# Design review: a nanobody against ribosomal protein uS11

The target was small ribosomal subunit protein uS11 from Prochlorococcus marinus.

Target sequence: MAKPTKKTGSKKTKRNVPNGVAHIQSTFNNTIVSIADTAGEVIAWSSAGASGFKGARKGTPFAAQTAAEAAARRALEQGMRQIEVLVRGPGSGRETAIRALQVAGLEITLIRDVTPLPHNGCRRPKRRRV

Starting nanobody, numbered sequentially rather than by an antibody scheme: QVQLVESGGGLVQAGGSLRLSCAASGRGYRIVVMGWFRQAPGKERESVAAITLGRGSTHYADSVKGRFTISRDNSKNTVYLQMNSLKPEDTAVYYCAALARPRGNPGDLYEYWGQGTQVTVSS

All structures and binding outcomes here were predicted by computation, and none was measured.

## Step 1: Gly54 to Thr, Ala97 to Gln

Mutating the binder's Gly54 to Thr and Ala97 to Gln was expected to hurt, so the starting design remained the incumbent. Gly54 in CDR2 had only grazed target Glu41, while Ala97 in CDR3 had rested against target Trp45. The variant could not be placed reliably. A longer, polar glutamine may have fitted poorly beside the indole ring, though either mutation could have been responsible.

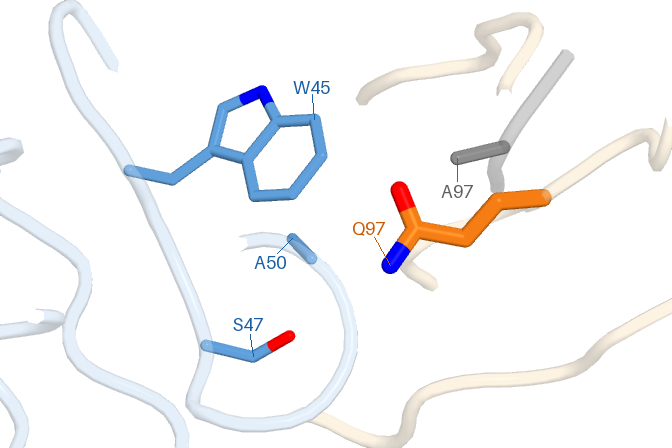
Ala97 to Gln, with the old side chain in gray, the new one in orange, and target Trp45, Ser47 and Ala50 in blue. Dashes in these pictures mark polar contacts in a single prediction; only those that persist from model to model count as bonds in the text.

## Step 2: Tyr29 to Phe, Thr52 to Ser

Tyr29 to Phe with Thr52 to Ser was expected to help, and both were carried forward. Position 29 in CDR1 had no lasting target contact in either form. In CDR2, serine kept threonine's hydrogen bond and packing with target Glu41, so the methyl group appeared dispensable. Binder Val33 gained contact with target Val42, while binder Leu99 lost target Ile32. These shifts did not clearly explain the gain.

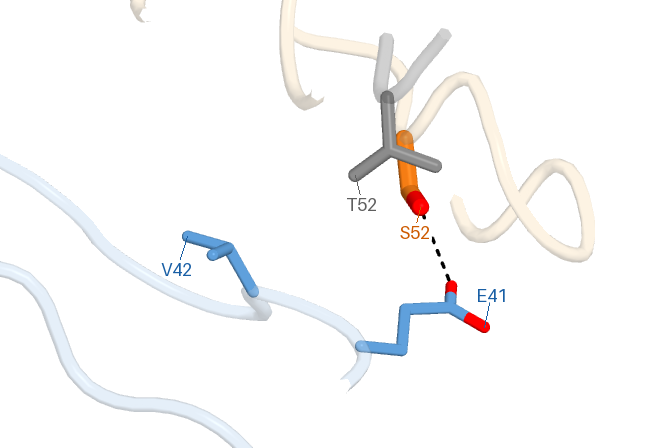
Thr52 to Ser beside target Glu41 and Val42.

## Step 3: Gly56 to Ser, Leu99 to Thr

Changing Gly56 to Ser and Leu99 to Thr was expected to hurt badly, and neither was kept. Gly56 in CDR2 had only brushed target Glu41, whereas Leu99 in CDR3 had lain against target Trp45. No dependable complex emerged, plausibly because the shorter, more polar threonine covered that ring less well.

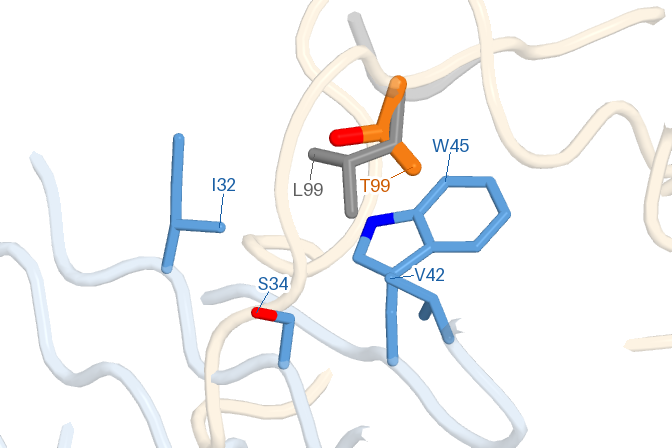
Leu99 to Thr, overlaid on the earlier design's pose, with target Ile32, Ser34, Val42 and Trp45.

## Step 4: Val33 to Ala, Gly107 to Asp

Val33 to Ala and Gly107 to Asp were together expected to make little difference, and the incumbent stayed. In CDR1, alanine still reached target Trp45 but no longer Val42, and binder Ala97 lost its packing against Trp45. In CDR3, Asp107 skimmed target Gln25 and Arg88 as glycine had, plus His23, without forming a salt bridge.

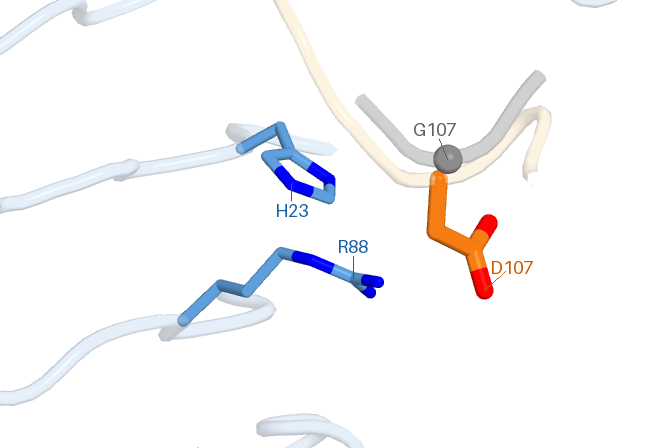
Gly107 to Asp near target His23 and Arg88.

## Step 5: Ala97 to Leu, Leu109 to Thr

The CDR3 mutations Ala97 to Leu and Leu109 to Thr were expected to hurt substantially and were dropped. Leu97 still met target Trp45, and Thr109 kept the backbone hydrogen bond to target Gln25. The binder's framework Ser47 lost its hydrogen bond to target Arg74. So modest a change hardly explained the setback; crowding at 97 or lost hydrophobic surface at 109 may have contributed.

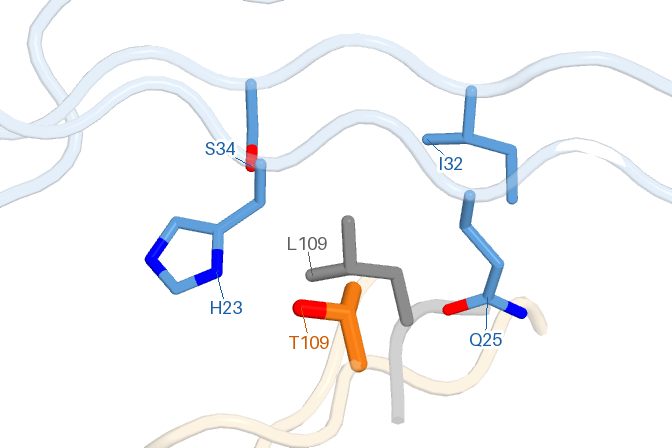
Leu109 to Thr among target His23, Gln25, Ile32 and Ser34.

## Step 6: Ala98 to Val, Leu99 to Ile

Ala98 to Val plus Leu99 to Ile, both in CDR3, was expected to hurt, leaving the incumbent in place. Position 98 lost its faint contact with target Trp45, while Ile99 packed against that ring as leucine had. Both new side chains branched next to the backbone and may have strained the loop, but the contacts gave no clear cause.

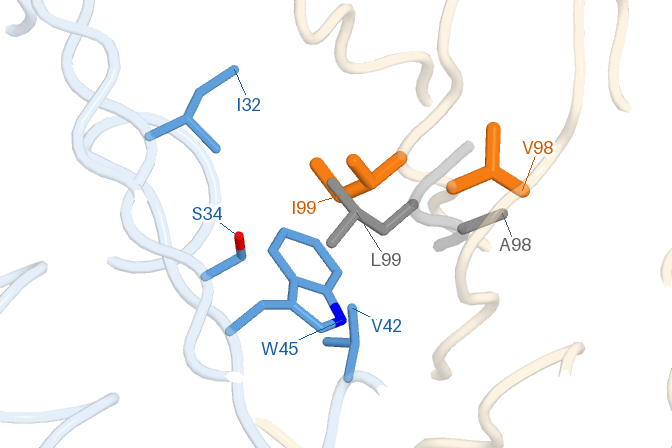
Leu99 to Ile and Ala98 to Val, with target Ile32, Ser34, Val42 and Trp45.

## Step 7: Ser57 to Asp, Glu111 to Ser

Mutating Ser57 to Asp and Glu111 to Ser was expected to hurt severely, and the pair was discarded. Ser57 in CDR2 had hydrogen-bonded to target Glu41. Glu111 in CDR3 had hydrogen-bonded to target Asn30 and Ser47 and leaned on Ile32. The variant had no convincing placement. Aspartate may have repelled Glu41, and serine was probably too short to reach glutamate's partners.

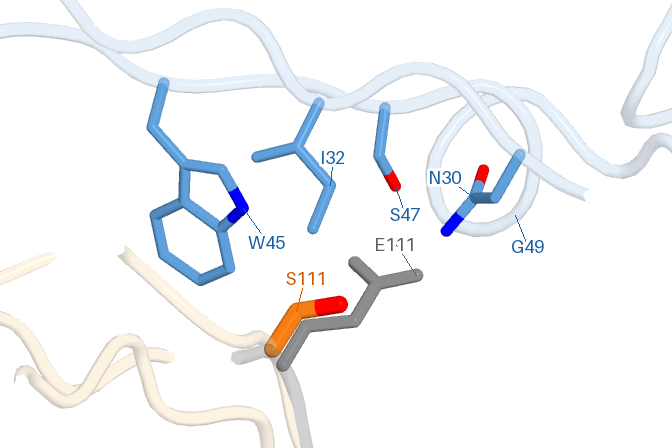
Glu111 to Ser, overlaid on the earlier design's pose, with target Asn30, Ile32, Trp45, Ser47 and Gly49.

## Step 8: Asn105 to Phe, Glu111 to Tyr

Asn105 to Phe with Glu111 to Tyr was also expected to hurt greatly, and the incumbent held. The binding geometry became uncertain. Asn105 in CDR3 had scarcely reached target Arg88, making position 111 the likelier cause: a bulky, neutral tyrosine would struggle to reproduce the carboxylate's hydrogen bonds.

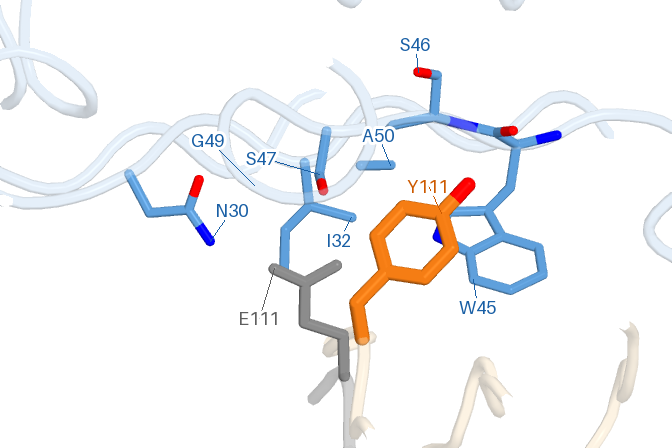
Glu111 to Tyr, overlaid on the earlier design's pose, with target Asn30, Ile32, Trp45, Ser46, Ser47, Gly49 and Ala50.

## Step 9: Val32 to Leu, Ser57 to Tyr

Val32 to Leu and Ser57 to Tyr were expected to help as a pair, and both entered the incumbent. Position 32 in CDR1 stayed against target Val42. Tyr57 exchanged serine's hydrogen bond to target Glu41 for one to Asp37, and packed against target Arg15, Glu41 and Ile43. Binder Ser47 lost its hydrogen bond to target Arg74. The ring's broader coverage was a plausible source of the gain, although it was not tested alone.

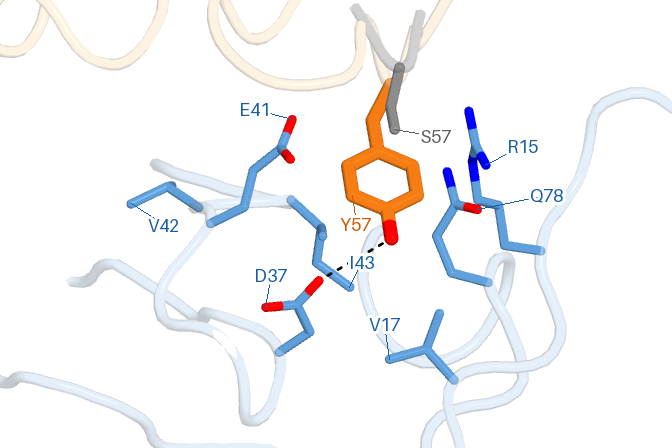
Ser57 to Tyr amid target Arg15, Val17, Asp37, Glu41, Val42, Ile43 and Gln78.

## Step 10: Ala97 to Ile, Gly107 to Arg

Changing Ala97 to Ile and Gly107 to Arg was expected to hurt heavily, so neither was adopted. Ile97 packed against target Trp45, which alanine only grazed in this incumbent. Arg107 gave up glycine's backbone hydrogen bond to target Arg88 and lay against target Val114, close to the like-charged Arg112. Binder Tyr57 lost target Asp37 and Glu41 and met Gln78. Charge repulsion, bulk at 97 or both may have shifted the binder.

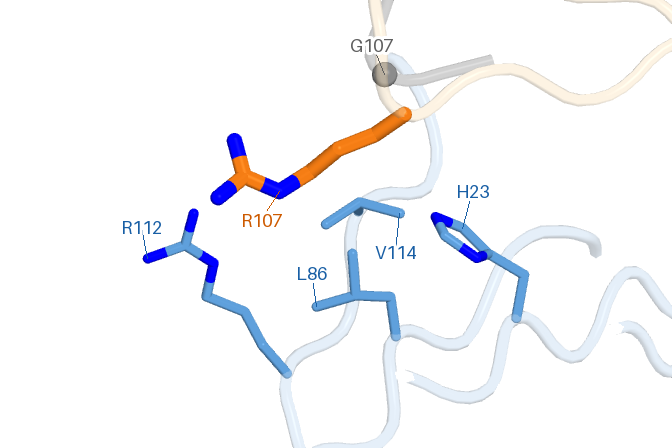
Gly107 to Arg, with the old binder overlaid on the new pose, near target His23, Leu86, Arg112 and Val114.

## Step 11: Gly107 to Ser, Glu111 to Gly

Gly107 to Ser alongside Glu111 to Gly was expected to hurt badly and was set aside. No trustworthy pose was found. Glycine at 111 left no side chain to bond with target Asn30 and Ser47, and serine at 107 may have disturbed the backbone bond to target Arg88.

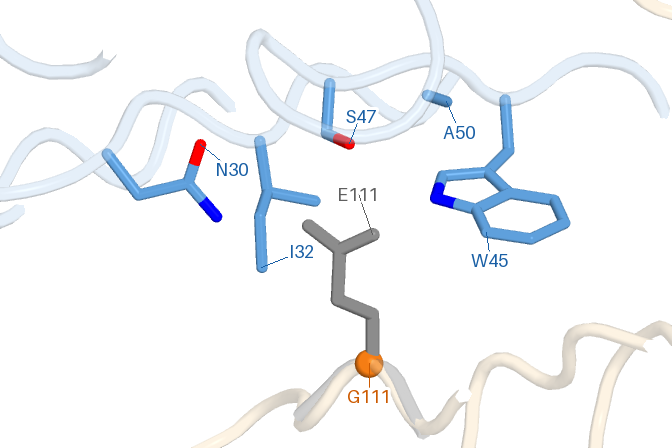
Glu111 to Gly, overlaid on the earlier design's pose, with target Asn30, Ile32, Trp45, Ser47 and Ala50.

## Step 12: Ser52 to Arg, Ala98 to Trp

Together, Ser52 to Arg and Ala98 to Trp were expected to hurt sharply, and the incumbent stood. Arg52 settled on target Val42 and Ile43, abandoning serine's hydrogen bond to Glu41 despite the complementary charge. Trp98 made no persistent contact, where alanine had brushed target Trp45. Binder Arg55 lost a salt bridge to target Asp37, and binder Tyr57 lost both Asp37 and Glu41, suggesting that added bulk displaced CDR2.

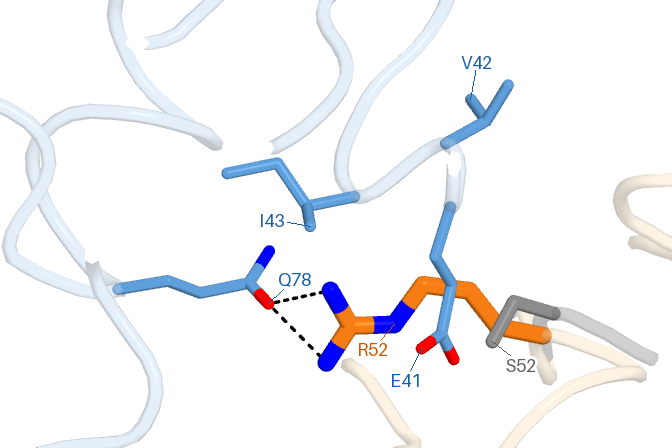
Ser52 to Arg with target Glu41, Val42, Ile43 and Gln78.

## Step 13: Ser52 to Asp, Asp108 to Leu

Ser52 to Asp with Asp108 to Leu was expected to hurt severely and went no further. The complex could not be modelled with confidence. Aspartate put a negative charge where serine had bonded to target Glu41, while leucine removed CDR3's salt bridge to target Arg88. Either might have sufficed.

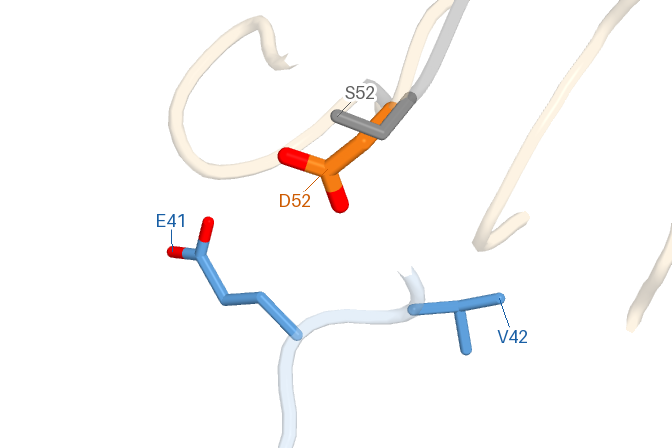
Ser52 to Asp beside target Glu41 and Val42.

## Step 14: Tyr57 to Phe, Leu99 to Ile

The mutations Tyr57 to Phe and Leu99 to Ile were expected to hurt and were not retained. Phe57 kept tyrosine's packing and added target Val17 but, lacking the hydroxyl, lost the hydrogen bond to target Asp37. Ile99 remained on target Trp45. Because Ile99 had also featured in step 6's setback, the missing hydroxyl could not be singled out.

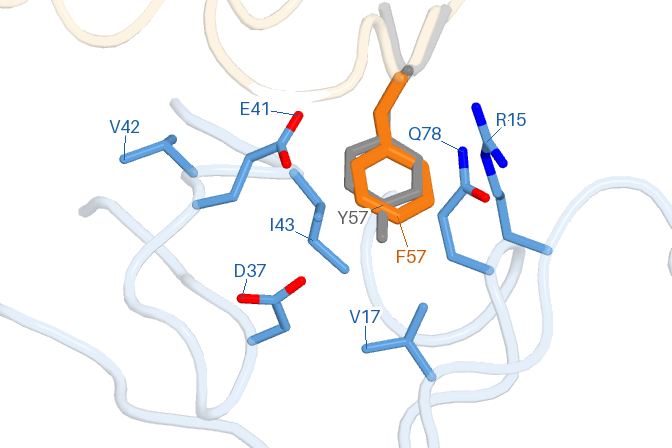
Tyr57 to Phe amid target Arg15, Val17, Asp37, Glu41, Val42, Ile43 and Gln78.

## Step 15: Gly35 to Thr, Pro102 to Lys

Mutating Gly35 to Thr and Pro102 to Lys was expected to help, and this variant became the incumbent. Thr35 in CDR1 hydrogen-bonded to target Trp45, where glycine had made no stable contact. Position 102 in CDR3 had no consistent partner before or after. Binder His59 gained a hydrogen bond to target Glu77, while Tyr57 lost its bond to target Asp37. The contacts pointed to Thr35, though removing proline could also have relaxed CDR3.

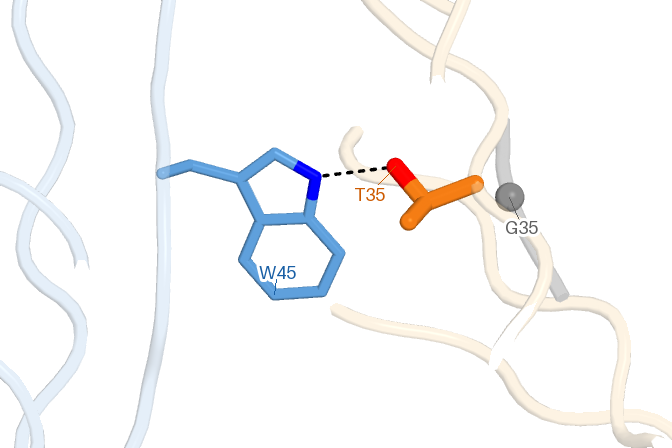
Gly35 to Thr next to target Trp45.

## Step 16: Tyr57 to Asp, Leu99 to Asp

Tyr57 to Asp and Leu99 to Asp were expected to hurt greatly, leaving the incumbent unchanged. Tyr57 had hydrogen-bonded to target Arg15 and rested on Arg15 and Glu41, and Leu99 had covered target Trp45. The variant found no reliable orientation, probably because carboxylates suited neither the neighborhood of Glu41 nor the nonpolar ring.

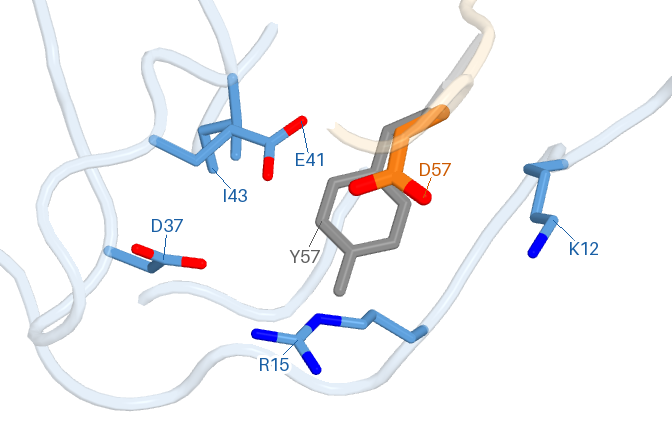
Tyr57 to Asp, overlaid on the earlier design's pose, with target Lys12, Arg15, Asp37, Glu41 and Ile43.

## The final design

The best design came from step 15 and was predicted to bind far better than the start. It carried Tyr29 to Phe, Val32 to Leu, Gly35 to Thr, Thr52 to Ser, Ser57 to Tyr and Pro102 to Lys, and its interface was modelled with confidence.

Final sequence: QVQLVESGGGLVQAGGSLRLSCAASGRGFRILVMTWFRQAPGKERESVAAISLGRGYTHYADSVKGRFTISRDNSKNTVYLQMNSLKPEDTAVYYCAALARKRGNPGDLYEYWGQGTQVTVSS

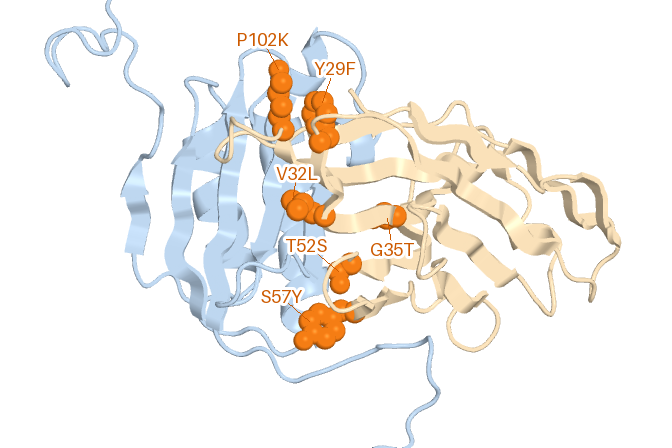
The final complex, with the target in pale blue, the binder in pale orange and side chains that differ from the start as orange spheres.

## What this target wanted from a binder

The predictions favored a mostly nonpolar cradle for target Trp45, built from binder Val33, Phe37, Ala97 and Leu99, with a hydrogen bond from Thr35. Binder Leu32 covered target Val42. In the framework, Phe37 and Trp113 met target Ala50, and Arg45 bonded to the backbone of target Gly49.

In CDR3, they favored acidic side chains at 108, facing target Arg88, and at 111, reaching target Asn30 and Ser47. Every variant lacking either acid lost its reliable pose. In CDR2, they favored a small hydroxyl residue at 52 and Arg55 against target Glu41, tyrosine at 57 across target Arg15 and Glu41, and His59 on the helix bearing target Glu77.

They disfavored enlarging 97 or 98, replacing Leu99 even with isoleucine, and placing aspartate at 52 or 57 or arginine at 52 or 107. Since every step paired two mutations, these preferences for individual positions remained inferences.